The target is a transcriptional regulator of the ArsR family, a group of DNA-binding proteins, and the sequence used here may be just one domain of it. The site centers on a helix whose exposed nonpolar side chains are flanked by positive charges, with neighboring helices and strands forming the rim.

Target sequence: METFPTPTGDEVLQMLAALGNPHRMRIVAALSEGRNYVSRLAREIGMSRPLLHMHLQRLEAAGLVTGTLELSEGGKAMKYFEVTPFVLHLTPETVADAARTLTDQDESKNETASTTKGAK

The starting binder is a helical miniprotein of 69 residues: SAAFREIMEILLQGYEEADEEDKKALEGLFAELRRGGKEDYRKMSAMDMDQLERFIEAKMKKVEKELAQ

Predicted starting complex, target first:
């Protein structure tokens, strides 16, 4: 029974690049226990707030977390992050299937060697 | 480089979405990167993404220490 589209190679690559960092893996793990404020999360994992912000943006760009601005009990606007549910099944076969749909690797060199270099 | 442009775009988008405290920290980071001048720019242009993240981490650590004082 198949009801969901398979992620493209580009989507798999984007998710793997975002998760391929120990800091970001720990951030996802911490957020999987519940959404959290940026300042509190930074203290809990021992990371500076600006650096945590950089990692959260990397994760959010890949669709793995979502930031939301909400009011706290005192009416102060607080930024929270939470995991955006995701599933990535990795086997040699799913990686091979995903690789067939890659579009932004080196594979464009033959078709656009002169044109792409001119456009850049 | 592509890695440098990507990480700068990430930082700038984070700045636009940040609260006032995070904006101040990121402004400090941007000022620190400017202070490093052409030497730091040339270094960053040769770095891959992992190297850039570590370089930015070092600069941010300096900025955060100054803000805490």
């Amino acid at each position: 029974m198949e009801t969901f589209p398979t992620p493209t190679g580009d989507e798999v690559l984007q998710m793997l690049a975002a998760l391929g960092n120990p800091h970001r893996m720990r951030i996802v793990a911490a957020l999987s226990e519940g959404r959290n404020y940026v300042s509190r999360l930074a203290r809990e994992i021992g990371m500076s707030r600006p650096l945590l912000h950089m990692h959260l943006q990397r994760l959010e760009a890949a669709g793995l977390v979502t930031g939301t601005l909400e009011l706290s009990e005192g009416g102060k606007a607080m930024k929270y992050f939470e995991v955006t549910p995701f599933v990535l099944h990795l086997t040699p076969e799913t990686v091979a299937d995903a690789a067939r749909t890659l579009t932004d690797q080196d594979e464009s060199k033959n078709e656009t060697a002169s044109t792409t270099k001119g456009a850049k | 480089s592509a890695a440098f442009r990507e990480i700068m775009e990430i930082l700038l988008q984070g700045y636009e979405e940040a609260d006032e405290e995070d904006k101040k920290a990121l402004e400090g980071l941007f000022a620190e990167l400017r202070r490093g001048g052409k030497e730091d720019y040339r270094k960053m242009s040769a770095m891959d993404m992992d190297q850039l993240e570590r370089f930015i981490e070092a600069k941010m650590k300096k900025v955060e220490k100054e803000l805490a004082q």

Every structure and outcome here comes from computation, and none has been measured. Each variant is built on the running best, initially the starting design, and compared with it.

We begin with I56E. The binder's I56, in helix 4, rests against the target's M54. The variant is predicted to lower affinity, and the model cannot place it reliably. A likely reason is that a carboxylate pressed against methionine gives up water without gaining a polar partner.

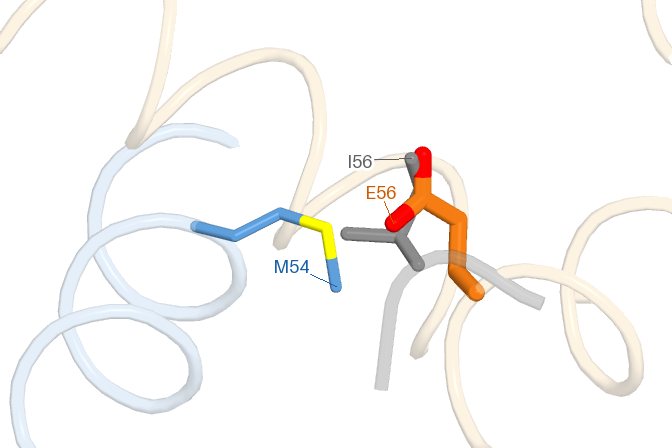
I56E beside the target's M54, laid onto the earlier pose, with the old side chain gray, the new one orange and target residues blue. Only one of the repeated predictions is pictured each time, with dashes for its possible hydrogen bonds; the text counts only contacts that most of the models share.

E21D shortens a glutamate in binder helix 2 that lies along the target's R49 and forms a salt bridge with it. The predicted verdict on binding: steady. Aspartate only grazes R49, which suggests that this particular salt bridge is dispensable.

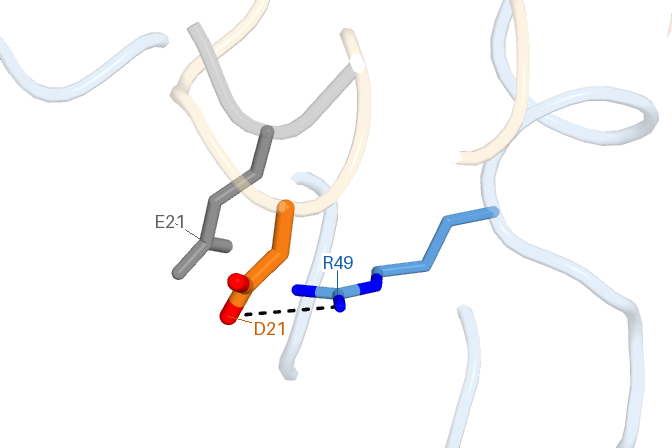
E21D with the target's R49.

I7F puts an aromatic ring in binder helix 1, where isoleucine touches the target's M54. The model says the interface stays about as strong. Phenylalanine meets the same methionine, apparently offering an equivalent nonpolar surface.

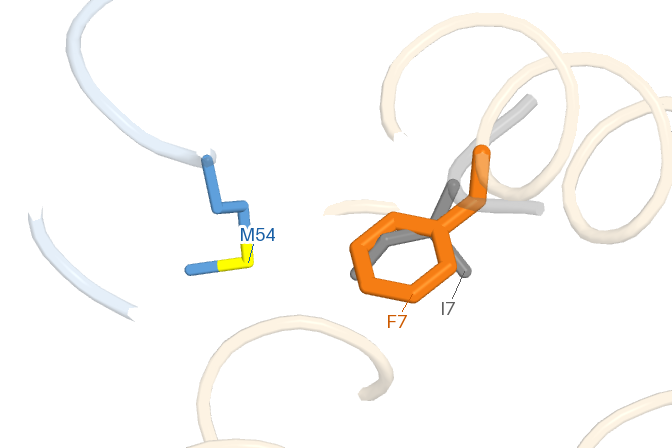
I7F with the target's M54.

E21D+E53M combines the shortening near the target's R49 with an edit in helix 4. There, the binder's E53 forms salt bridges with the target's R24 and R58, hydrogen-bonds to N21 and touches M54. In the prediction, this binder performs like the running best. Its pose is uncertain, so contacts cannot explain why losing so many polar interactions is tolerated.

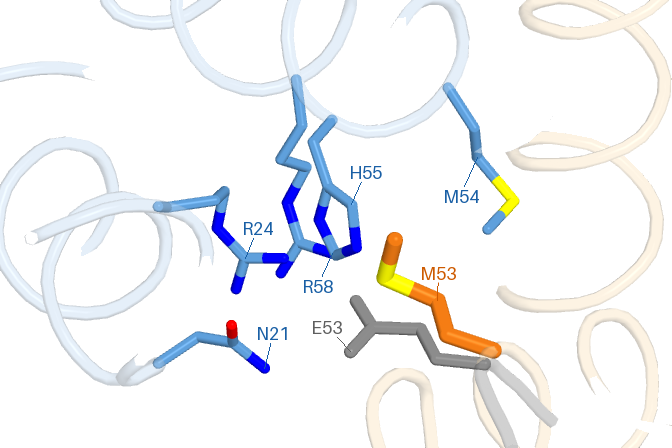
E53M with the target's N21, R24, M54, H55 and R58.

E53A trims that same arginine-bridging glutamate to a methyl group. The variant is computed to be affinity-lowering, and no dependable pose emerges. Alanine offers neither glutamate's charge nor the long side chain that methionine retains, which may account for the difference.

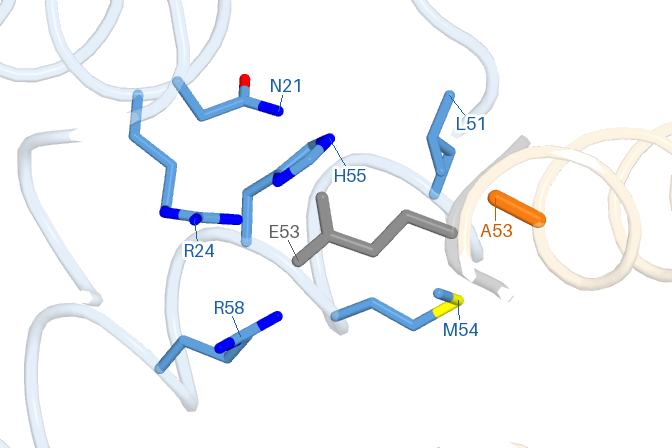
E53A with the target's N21, R24, L51, M54, H55 and R58.

I56W replaces the isoleucine against the target's M54 with the largest side chain available. Predicted binding worsens, and the binder's placement becomes unclear. Tryptophan is largely nonpolar, so the trouble is plausibly its bulk.

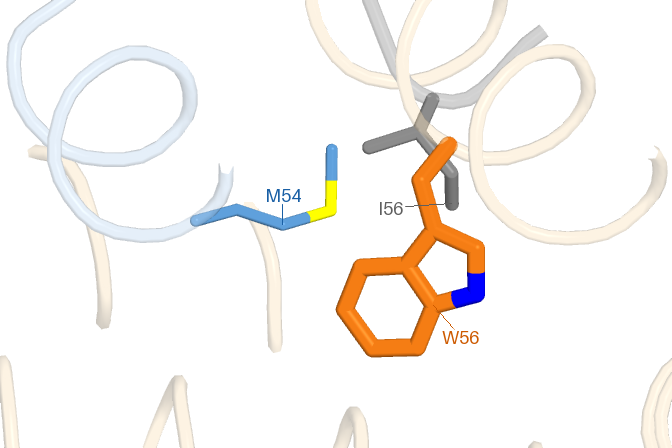
I56W with the target's M54.

I56A instead shrinks the side chain facing the target's M54. The model leaves the interface's strength roughly intact. Alanine hardly reaches M54 and the binder's I10 loses the target's Q57, but binder residues D22 and L26 gain contact with R49 and P50, respectively. Position 56 seems to tolerate empty space better than charge or bulk.

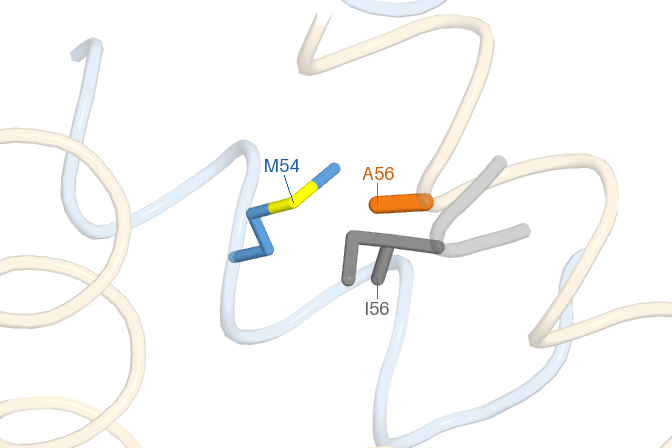
I56A with the target's M54.

E64M changes a glutamate farther along helix 4, next to the target's S48. This binder is predicted to underperform the running best. Without a trustworthy pose the cause is open, though a polar side chain may be more comfortable at this edge of the site.

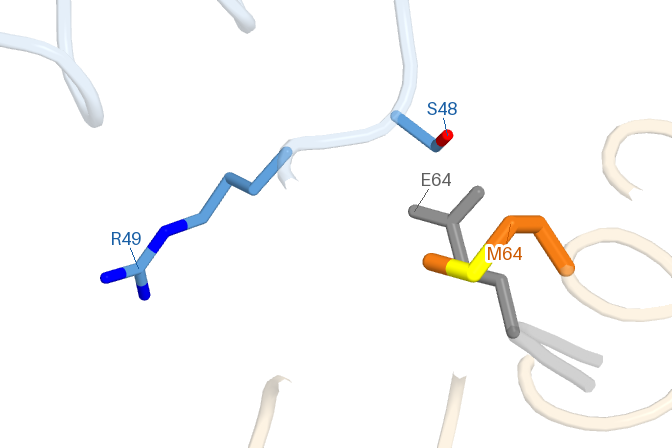
E64M with the target's S48 and R49.

E21Q removes the charge from the binder's salt bridge to the target's R49 while keeping the side chain's length. The variant is predicted to preserve affinity. Its pose is unresolved, but the outcome agrees with E21D in suggesting that little depends on this pairing.

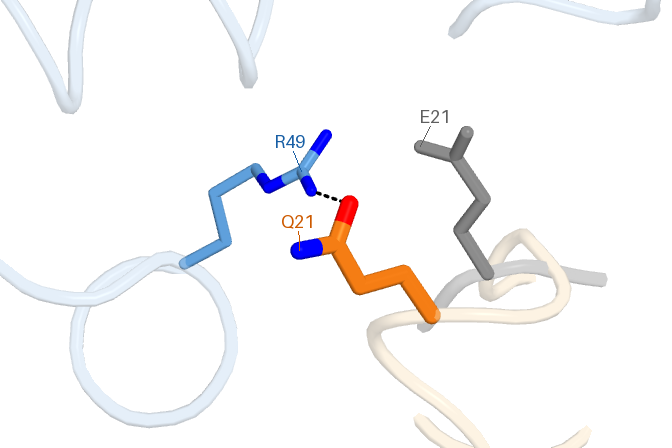
E21Q with the target's R49.

E57L swaps a helix 4 glutamate that leans on the target's L51 for leucine. The computed verdict is weaker binding, with no well-defined pose. Pairing two leucines sounds natural, but the branched side chain may fit this spot poorly.

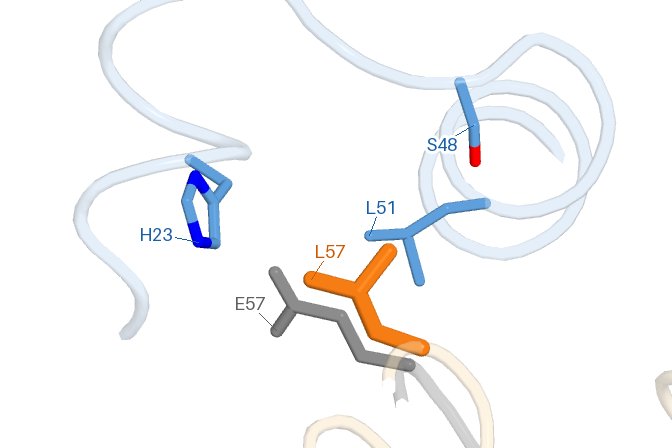
E57L laid onto the earlier pose, with the target's H23, S48 and L51.

E53G removes the side chain that bridges the target's R24 and R58 altogether. The model says this weakens the interface, and it settles on no clear arrangement. As with alanine, the lost charge and reach probably matter, and glycine may also loosen the helix.

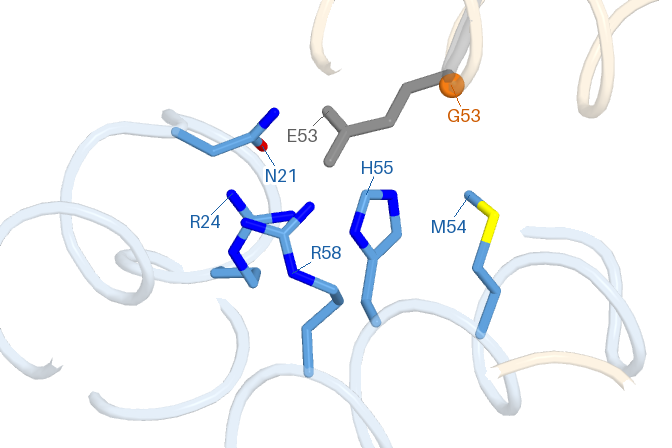
E53G laid onto the earlier pose, with the target's N21, R24, M54, H55 and R58.

L26Y enlarges a helix 2 leucine that only brushes the target's H53. The binder bearing it is predicted to outperform the running best and takes its place. The pose shifts, and the tyrosine lies against the target's R49 and P50. The binder's D22 gains a hydrogen bond to S39 and contact with R49, while its D50 forms a salt bridge with R58. Binder E21 loses its bridge to R49, and binder E17 is no longer close to the like-charged E60 of the target. Aromatic rings sit well against proline and arginine, so the benefit may come from both the ring and the new seating.

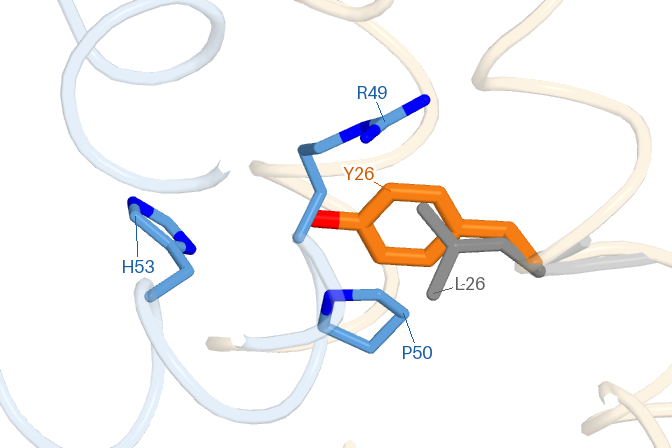
L26Y with the target's R49, P50 and H53, the old binder laid onto the new pose.

E53R, made with Y26 in place, reverses the charge of the residue that still pairs with the target's R24 and R58 and touches M54. It is predicted to lower affinity sharply, and no reliable pose is found. Repulsion from the two arginines is the likely cause.

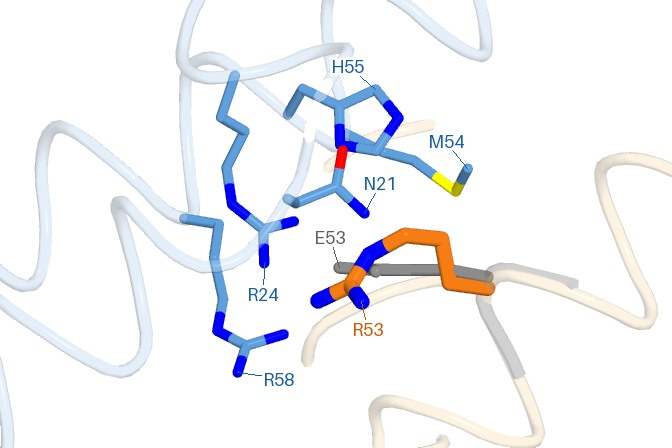
E53R laid onto the earlier pose, with the target's N21, R24, M54, H55 and R58.

A25E+E57A edits two binder helices. In the running best, A25 has no consistent target contact, and E57 touches the target's L51. Predicted binding improves, and both edits are carried forward. E25 forms a salt bridge with the target's R49, hydrogen-bonds to its backbone and rests against P50. A57 keeps the L51 contact, while the binder's E53 loses touch with M54. The new polar contacts are a tempting explanation, but neither edit is tested alone, so the credit belongs to the pair.

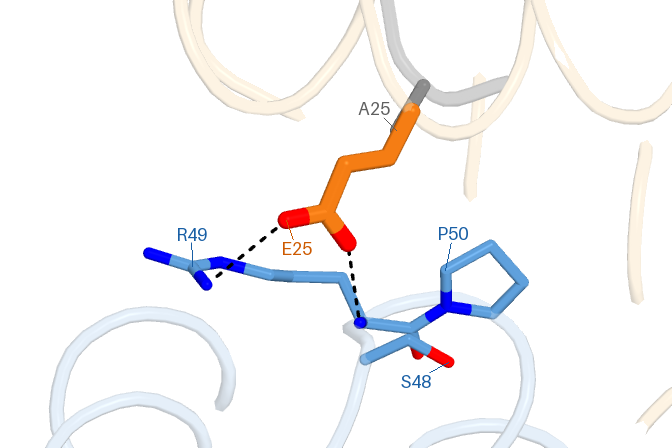
A25E with the target's S48, R49 and P50.

D19P changes the loop between binder helices 1 and 2, where aspartate just skims the target's K76. The model says the interface strengthens, making this the running best. Proline comes only lightly against the target's S39 and A77, and the binder's G14 regains a backbone hydrogen bond to H53 seen in the starting design. Such small contacts explain little, but proline may stiffen the loop in a useful shape.

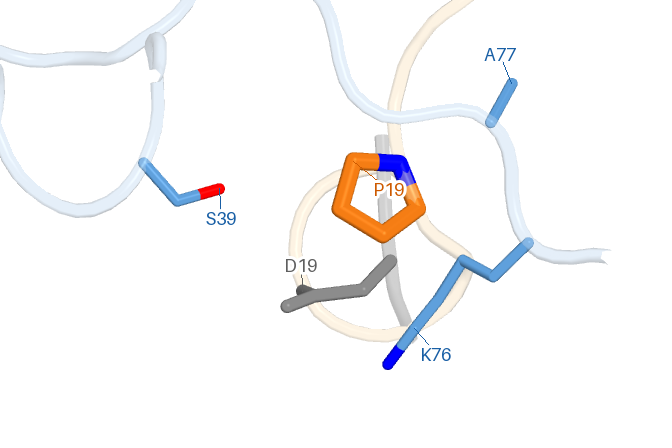
D19P with the target's S39, K76 and A77.

I56L moves the branch point of a side chain that now contacts both L51 and M54 on the target. This binder is predicted to perform like the running best, which stays unchanged. Leucine makes only faint contact with either residue, so, as with alanine, a snug fit here seems optional.

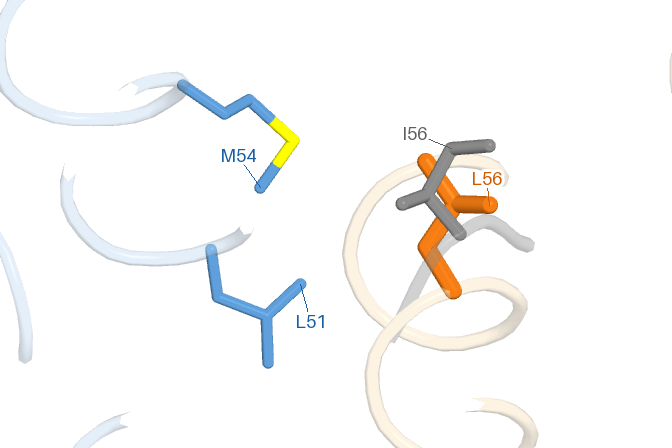
I56L with the target's L51 and M54.

E25L replaces the glutamate that touches the target's S48 and P50 and holds R49 by both side chain and backbone. The variant is computed to be affinity-lowering. Leucine keeps only P50. In helix 1, the binder's I10 and G14 lose backbone hydrogen bonds to H53, and L11 loses M54. Giving up the hold on R49 may unsettle the wider interface.

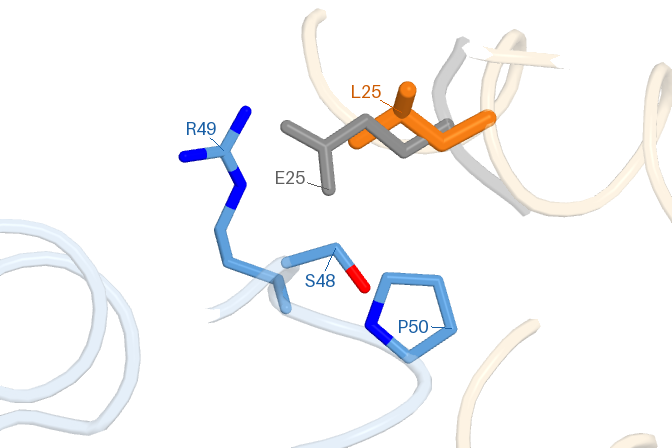
E25L with the target's S48, R49 and P50.

E25H puts a polar ring in place of that same glutamate beside the target's S48, R49 and P50. The predicted verdict is steady binding, and E25 stays. Histidine lies against both R49 and P50 without a salt bridge. Set beside leucine, this suggests that engaging R49 matters more than carrying a negative charge.

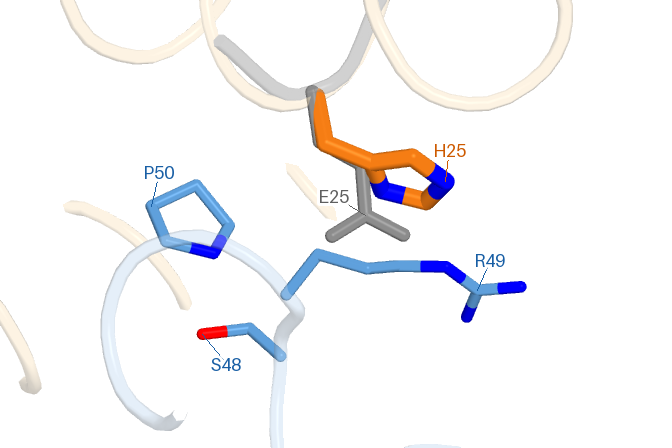
E25H with the target's S48, R49 and P50.

The best design overall carries D19P+A25E+L26Y+E57A. Its predicted binding is far better than that of the starting design, and its interface is modelled with confidence.

Final sequence: SAAFREIMEILLQGYEEAPEEDKKEYEGLFAELRRGGKEDYRKMSAMDMDQLERFIAAKMKKVEKELAQ

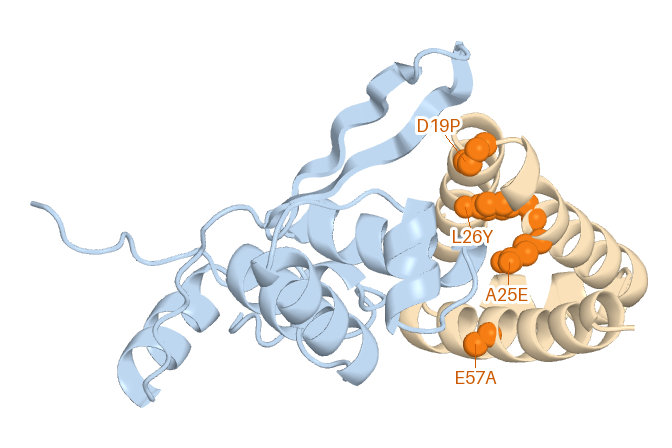
The final complex, with the target pale blue, the binder pale orange and side chains that differ from the start as orange spheres.

For this target, the predictions favor a binder that surrounds R49 and P50. That means tyrosine at binder position 26, supported by D22, and a residue at 25 that engages R49: glutamate or histidine serves, while leucine falls short. Proline is favored in the nearby loop at 19, whereas position 21 appears forgiving.

The target's R24 and R58 form another anchor, met by the binder's E53, with D50 also pairing with R58. The predictions favor keeping glutamate at 53 and avoiding alanine, glycine and above all arginine. Methionine appears tolerated, though only tested alongside E21D and with an uncertain pose.

Between these anchors, the target's L51 and M54 are covered by nonpolar binder residues at 7, 10, 11, 56, 57 and 60. Position 7 accepts isoleucine or phenylalanine, and 56 accepts small or medium aliphatic side chains but not glutamate or tryptophan. Alanine fits at 57, at least together with E25. Leucine at 57 and methionine at 64 are both disfavored, so extra nonpolar surface alone is not expected to strengthen binding.